# Antibody edits against a YlbF family regulator

The target is a YlbF family regulator from a Clostridiales bacterium.

Target sequence: MEIMQAAEQLGRAIKESELYRRFESAKSAYENDQTLMGYLGEYQADKKTLERAGQMEEVDTHLVDTLNERIDELYKLVTENPVYIEYVGAQEAVNRLMEEVNIKITHTITGRMPCSHGCADCASCHHEHE

Starting antibody Fv, numbered sequentially along each chain: VH: EVQLVESGGGLVQPGGSLRLSCAASGFFFNSLSTHWVRQAPGKGLEWVASIDLEDGETSYADSVKGRFTISADTSKNTAYLQMNSLRAEDTAVYYCARERQDYDPLFPAFKYWGQGTLVTVSS VL: DIQMTQSPSSLSASVGDRVTITCRASQSVGYALAWYQQKPGKAPKLLIYSATRLQSGVPSRFSGSRSGTDFTLTISSLQPEDFATYYCQQVNLYPYTFGQGTKVEIK

Predicted complex (target, then binder):
Amino acid sequence: MEIMQAAEQLGRAIKESELYRRFESAKSAYENDQTLMGYLGEYQADKKTLERAGQMEEVDTHLVDTLNERIDELYKLVTENPVYIEYVGAQEAVNRLMEEVNIKITHTITGRMPCSHGCADCASCHHEHE
Amino acid sequence: EVQLVESGGGLVQPGGSLRLSCAASGFFFNSLSTHWVRQAPGKGLEWVASIDLEDGETSYADSVKGRFTISADTSKNTAYLQMNSLRAEDTAVYYCARERQDYDPLFPAFKYWGQGTLVTVSS
Amino acid sequence: DIQMTQSPSSLSASVGDRVTITCRASQSVGYALAWYQQKPGKAPKLLIYSATRLQSGVPSRFSGSRSGTDFTLTISSLQPEDFATYYCQQVNLYPYTFGQGTKVEIK
Repeated sequence: MEIMQAAEQLGRAIKESELYRRFESAKSAYENDQTLMGYLGEYQADKKTLERAGQMEEVDTHLVDTLNERIDELYKLVTENPVYIEYVGAQEAVNRLMEEVNIKITHTITGRMPCSHGCADCASCHHEHE
Repeated sequence: EVQLVESGGGLVQPGGSLRLSCAASGFFFNSLSTHWVRQAPGKGLEWVASIDLEDGETSYADSVKGRFTISADTSKNTAYLQMNSLRAEDTAVYYCARERQDYDPLFPAFKYWGQGTLVTVSS
Repeated sequence: DIQMTQSPSSLSASVGDRVTITCRASQSVGYALAWYQQKPGKAPKLLIYSATRLQSGVPSRFSGSRSGTDFTLTISSLQPEDFATYYCQQVNLYPYTFGQGTKVEIK
């Protein structure tokens, strides 16, 4: 099997996986949640205003404090939202899959596993680096 | 696995120029911003410059504005740092880094780092 | 620019100790803060993102917390492989400034 053909088959397998479908569904729910998108838009706008305020010769500390309080509130509104929580969780699950795929490819090529696995139980993982 | 490799470091006289490259390989979930971070011998980390690979927006540390230019060639999956008018205080190991924007859409975090390339600015 | 003041600059601790490193921002950065570990001759490694979230593959003995503009990295039970220098970085506004670093020596 040619290398690029194998890569394409792997890509299709990932795209059709339950993990990737979960991620696509969560991403769609996230991007279409009007309340959540409103908070994110305000968050970005407030960060821009904060940056400009910090560049003034005389910094308006009341404005800066007000913006920072609202930014903290918006962060909590976003990160405590169930749609956001599911999106981040689904995204992290796909990321772990991609890391596992890369580990598998590396192990197949070289016969090694990364030492991030805790090497007490892994004969192919070496603490000292060979 | 995402791998970043810096190149282009070396010895240069004050006032000279160097161009650093950051070649990226491995699977990328989305286009990512690329950042340059430097570390002078025995010192801490200093952010230098960033480029957003989607829209081309750039940002620079005050210490390098007007002297350094960050750019990218997405067809080669490579970012560059053109360093002009180099000074002794620019002596450092230069790292490129990429963030995990897709893992946390609110904040970047520099997950992927190269091994660094040494730039020495000396007479 | 947002200044990140990290303390202590160095510390010595024994294996098994609880280690706490702090970082203070000169203005609020919300939760836009990352912690990195750097061993001699190596690139930094991401430990904590969004102030409190553990990066995948990082041991659970590492944790991060926030109180206002004060951020804390905690190692609950120090291990020999935790000998390193630790940096905080704010990623709220450019320039994305780092703290000065904390060197942890195991004794």

All structures and outcomes here are model predictions, and none comes from an experiment.

## CDR-L1 and the helix it faces

The first design makes the light-chain edit Gly30His in CDR-L1, where the glycine only grazes target Asp72. It outperforms the starting antibody in silico and becomes the current lead. The histidine hydrogen-bonds to target Asn68 and rests against both that residue and target Ile71. Glycine has no side chain to offer this helix, so the gain probably comes from adding a ring that can both cover surface and pair with a polar group.

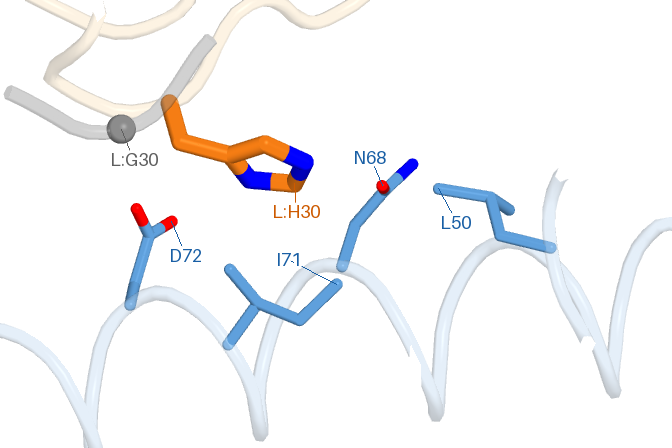
Light-chain Gly30His, with the old residue in gray, the new side chain in orange, and target Leu50, Asn68, Ile71 and Asp72 in blue. In every panel, a dashed line is a polar contact in that particular model; the text follows the consensus of the predictions, so the two can differ.

Next door, light-chain Tyr31Arg replaces a ring that lies against target Tyr75. The result is a predicted tie, and the current lead keeps its tyrosine. Arginine still meets Tyr75, but the antibody shifts: heavy-chain Glu57 gains a salt bridge to target Lys48, while light-chain framework residue Arg66 loses its bridge to target Asp72. The two changes may roughly cancel.

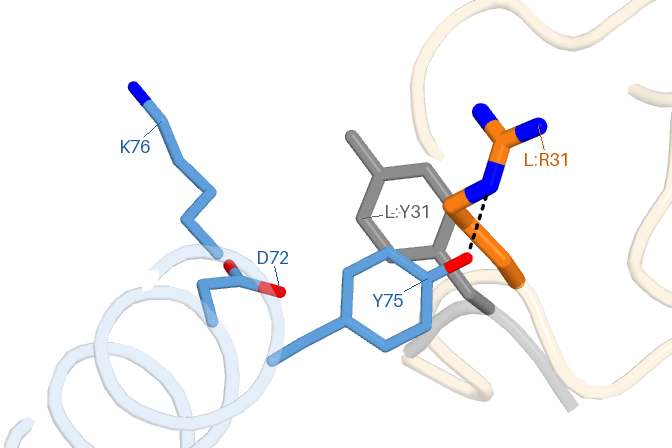
Light-chain Tyr31Arg beside target Asp72, Tyr75 and Lys76.

## The surface around target Tyr75 and Tyr87

In CDR-H3, heavy-chain Leu106Ile alters a side chain nestled among target Leu40, Tyr43 and Val78. This design performs on a par with the current lead in silico and is not carried forward. Isoleucine touches the same residues and adds a backbone hydrogen bond to target Tyr43. The hydrophobic patch seems to accept either branching pattern, and the extra bond brings no evident benefit.

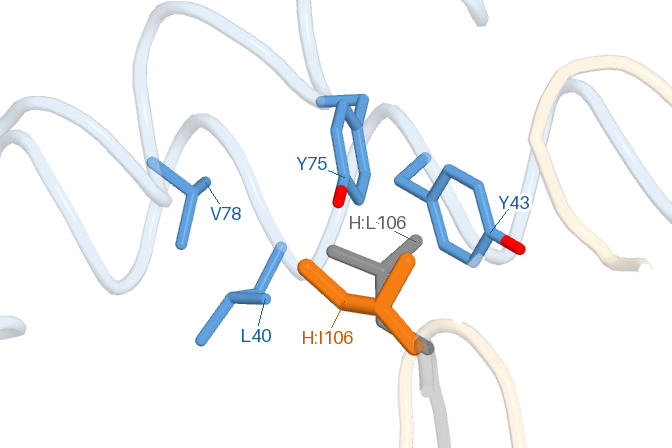
Heavy-chain Leu106Ile among target Leu40, Tyr43, Tyr75 and Val78.

Light-chain Arg53Ile removes a CDR-L2 arginine that leans on target Thr79. Neither a gain nor a loss is predicted, so arginine stays. Isoleucine finds no lasting contact with the target. Elsewhere, heavy-chain Pro105 meets target Tyr84 and light-chain Leu93 meets target Lys47, while heavy-chain Gln101 loses a backbone hydrogen bond to target Gln91. Either the Thr79 contact is worth little or these rearrangements make up for it.

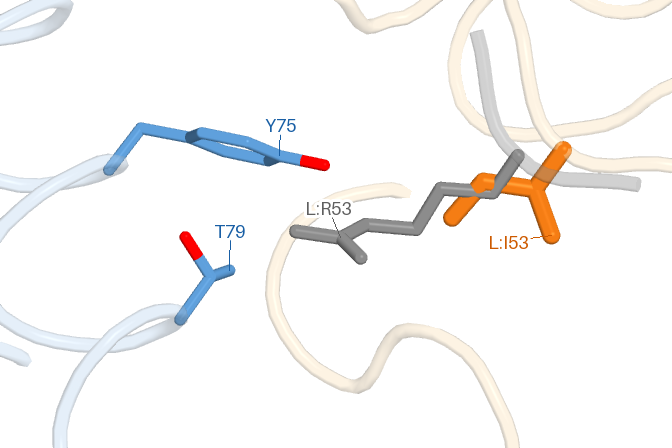
Light-chain Arg53Ile with target Tyr75 and Thr79.

The heavy-chain edit Asn30Ser shortens a CDR-H1 residue that just brushes target Tyr87 and Gln91. In silico the design comes out level, leaving the current lead unchanged. Serine has no consistent target partner, and the antibody settles differently, bringing heavy-chain Pro105 against target Tyr84. The asparagine's marginal contacts were probably contributing little.

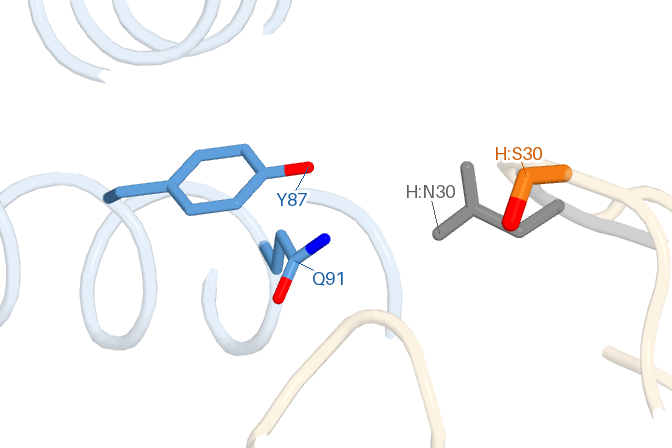
Heavy-chain Asn30Ser near target Tyr87 and Gln91.

Heavy-chain Phe107Ile takes away a CDR-H3 ring that spans target Tyr75, Thr79 and Tyr84. The prediction is essentially unchanged, and phenylalanine is retained. Of those partners, isoleucine keeps only Tyr75. The binding position also moves, placing heavy-chain Pro105 on target Tyr84 and light-chain Leu93 on target Leu50. A smaller hydrophobic side chain may suffice here as long as it reaches Tyr75.

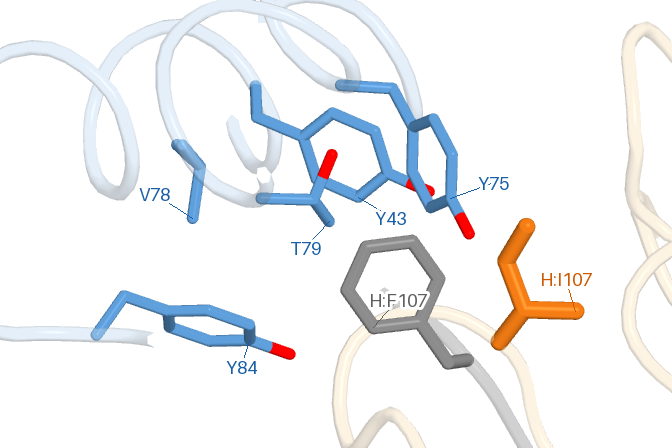
Heavy-chain Phe107Ile with target Tyr43, Tyr75, Val78, Thr79 and Tyr84.

Back in CDR-L2, light-chain Arg53Tyr puts an aromatic ring in place of the arginine contacting target Thr79. The design roughly matches the current lead in silico and is set aside. Tyrosine merely skims target Tyr75 and Thr79. Since arginine, isoleucine and tyrosine all fare alike, this position appears to bear little of the load in the current lead.

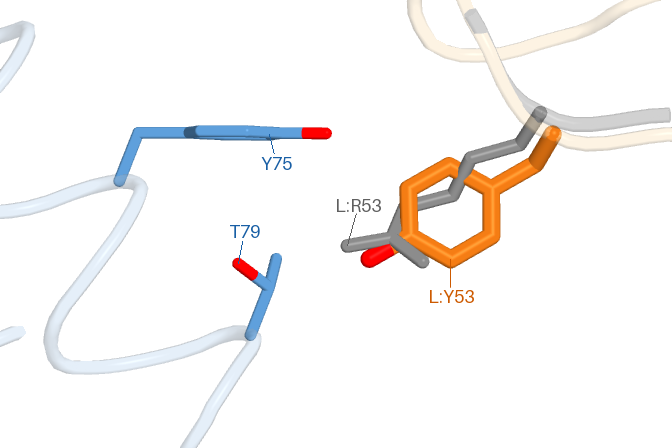
Light-chain Arg53Tyr alongside target Tyr75 and Thr79.

## The rings of CDR-L1 and CDR-H3

Light-chain His30Phe exchanges the histidine that hydrogen-bonds to target Asn68 and lies against Asn68 and Ile71. This design underperforms in silico, so the current lead keeps histidine. Phenylalanine contacts target Asn68, Ile71 and Asp72, but its ring has no nitrogen with which to form the hydrogen bond. The antibody also shifts, and heavy-chain Leu106 loses touch with target Leu40. A plausible reading is that nonpolar contact is a poor substitute for a hydrogen bond on this partly polar stretch of helix.

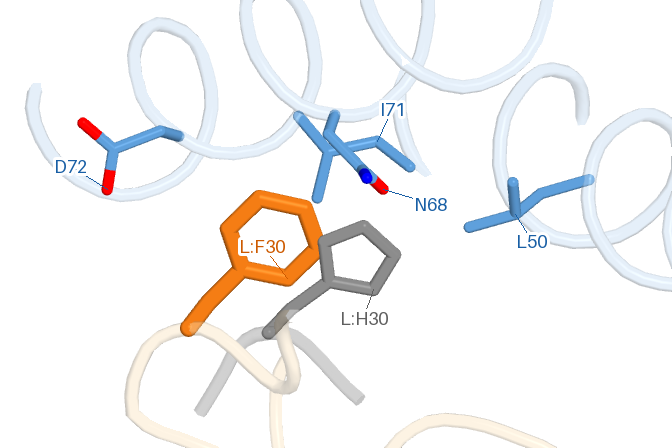
Light-chain His30Phe with target Leu50, Asn68, Ile71 and Asp72.

Heavy-chain Phe107Leu again replaces the ring covering target Tyr75, Thr79 and Tyr84. The computed outcome is a draw, and the edit is not kept. Like isoleucine, leucine holds on to Tyr75 alone. Meanwhile, light-chain His30 gains a hydrogen bond to the backbone of target Asn68 and a contact with target Asp72. Both aliphatic replacements suggest that the ring's wider reach is dispensable, although new contacts elsewhere could be compensating in each case.

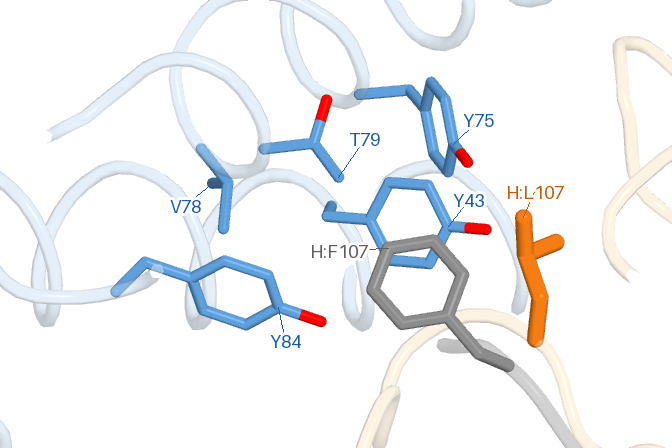
Heavy-chain Phe107Leu among target Tyr43, Tyr75, Val78, Thr79 and Tyr84.

Also in CDR-H3, heavy-chain Tyr103Asp changes a residue with only glancing contacts to target Tyr84 and Gln91. A predicted loss follows, and tyrosine stays. Aspartate makes similarly faint contacts with target Tyr84, Val88 and Gln91, so the contacts do not explain the result. Possibly the ring helps shape the loop, or another negative charge sits badly between heavy-chain Asp102 and Asp104.

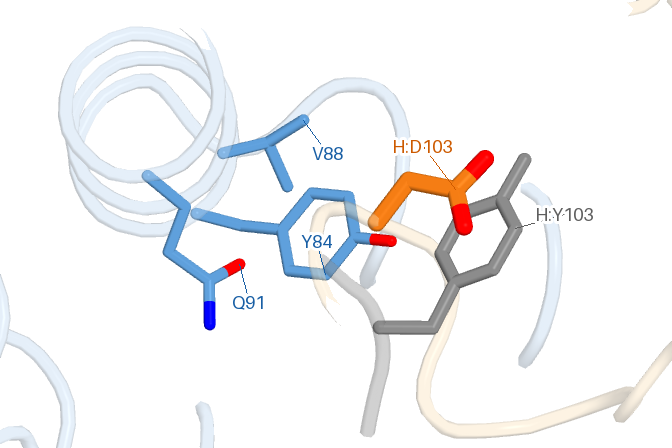
Heavy-chain Tyr103Asp near target Tyr84, Val88 and Gln91, with the earlier antibody superimposed on the new pose.

## The target helix from Tyr43 to Glu51

In CDR-L3, light-chain Leu93Phe enlarges a side chain that rests on target Glu51. The edit yields a predicted gain, and this design, which also carries light-chain His30, becomes the current lead. Phenylalanine lies across target Lys47 as well as Glu51, and neighboring light-chain Asn92 gains a hydrogen bond to Lys47. These two target residues sit about a helical turn apart, and their charged tips are carried on nonpolar stems. A broad ring probably covers those stems better than leucine does, and the neighbor's new bond may also help.

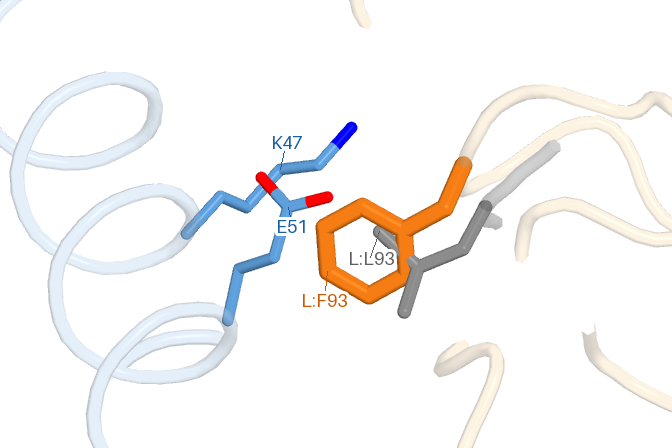
Light-chain Leu93Phe beside target Lys47 and Glu51.

Light-chain Ala32Asn lengthens a CDR-L1 residue that has no persistent contact with the target. The design outperforms the current lead in silico and takes its place. Asparagine forms a hydrogen bond to target Tyr43, while light-chain His30 gives up its close packing on target Asn68 but keeps its hydrogen bond there. The likely benefit is that the amide reaches a polar partner that alanine's methyl group cannot engage.

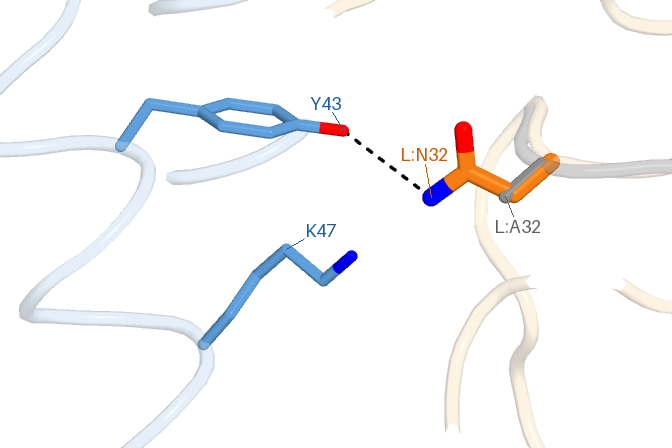
Light-chain Ala32Asn with target Tyr43 and Lys47.

## CDR1 of each chain

Heavy-chain Phe28Met swaps out a CDR-H1 ring that does not reliably touch the target. It makes no appreciable difference in silico, and the current lead stands. Methionine also lacks a stable contact, although adjacent heavy-chain Phe29 now meets target Phe23. With neither side chain engaged, the choice between them probably matters little to the interface.

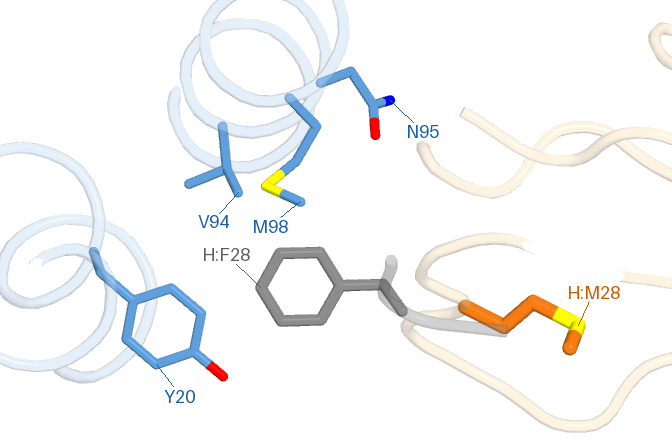
Heavy-chain Phe28Met with target Tyr20, Val94, Asn95 and Met98.

Light-chain His30Leu replaces the histidine that, in the current lead, hydrogen-bonds to target Asn68 and sits against target Ile71. The predicted loss is large, and the edit is dropped. Leucine preserves the Ile71 contact but cannot make the bond to Asn68. Hydrogen bonds also disappear between light-chain Asn32 and target Tyr43, and between light-chain Arg53 and target Tyr75. New contacts from heavy-chain Asp104 to target Tyr84 and heavy-chain Pro105 to target Gln44 evidently do not compensate. Together with the phenylalanine result, this suggests that histidine's polar ring is what counts, perhaps also by holding the nearby light-chain loops in place.

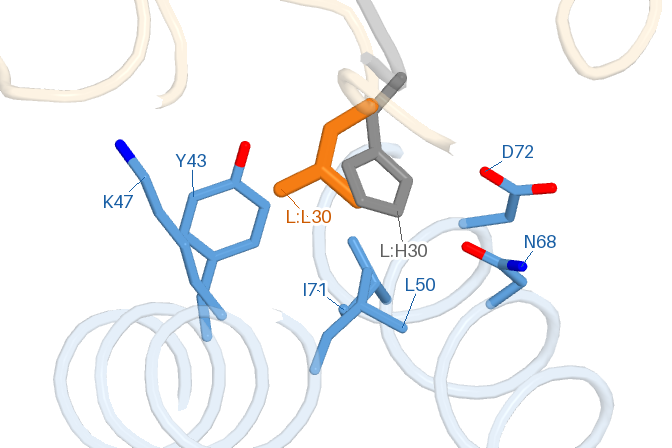
Light-chain His30Leu among target Tyr43, Lys47, Leu50, Asn68, Ile71 and Asp72.

## The whole interface

The best design overall carries the light-chain edits Gly30His, Ala32Asn and Leu93Phe, with the heavy chain unchanged. It outperforms the starting antibody in silico by a wide margin, and its interface is predicted with confidence.

Final sequence: VH: EVQLVESGGGLVQPGGSLRLSCAASGFFFNSLSTHWVRQAPGKGLEWVASIDLEDGETSYADSVKGRFTISADTSKNTAYLQMNSLRAEDTAVYYCARERQDYDPLFPAFKYWGQGTLVTVSS VL: DIQMTQSPSSLSASVGDRVTITCRASQSVHYNLAWYQQKPGKAPKLLIYSATRLQSGVPSRFSGSRSGTDFTLTISSLQPEDFATYYCQQVNFYPYTFGQGTKVEIK

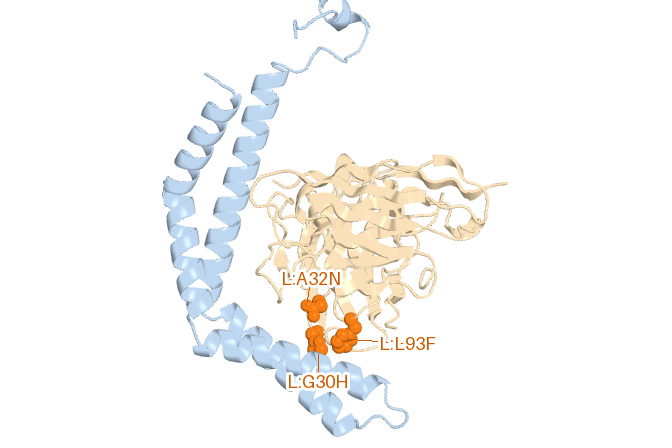
The final complex, with the target in pale blue, the antibody in pale orange, and the side chains from light-chain Gly30His, Ala32Asn and Leu93Phe as orange spheres.

The predictions favor a binder that combines hydrophobic packing from CDR-H3 with well-placed light-chain hydrogen bonds. Heavy-chain Leu106 sits among target Leu40, Tyr43, Tyr75 and Val78, and heavy-chain Phe107 covers target Tyr75, Thr79 and Tyr84. Both positions tolerate the other hydrophobic side chains tried, without improving. Target Tyr75 also receives packing from light-chain Tyr31 and hydrogen bonds from light-chain Ser50 and Arg53.

Around this center, the model pairs heavy-chain Asp104 with target Tyr84 and heavy-chain Phe27 with target Met98. Salt bridges join heavy-chain Arg100 to target Glu92 and light-chain Arg66 to target Asp72. No edit tests these antibody positions directly, so their individual worth is uncertain.

The clearest predicted preferences lie in the light chain: histidine at position 30 to bond with target Asn68 while touching Ile71, asparagine at 32 to reach target Tyr43, and a broad aromatic ring at 93 to cover target Lys47, Leu50 and Glu51. The predictions argue against trading light-chain His30 for a purely nonpolar side chain, even one that preserves packing. They also favor tyrosine over aspartate at heavy-chain position 103, where the ring rests against target Lys27 and Tyr87 in the final model.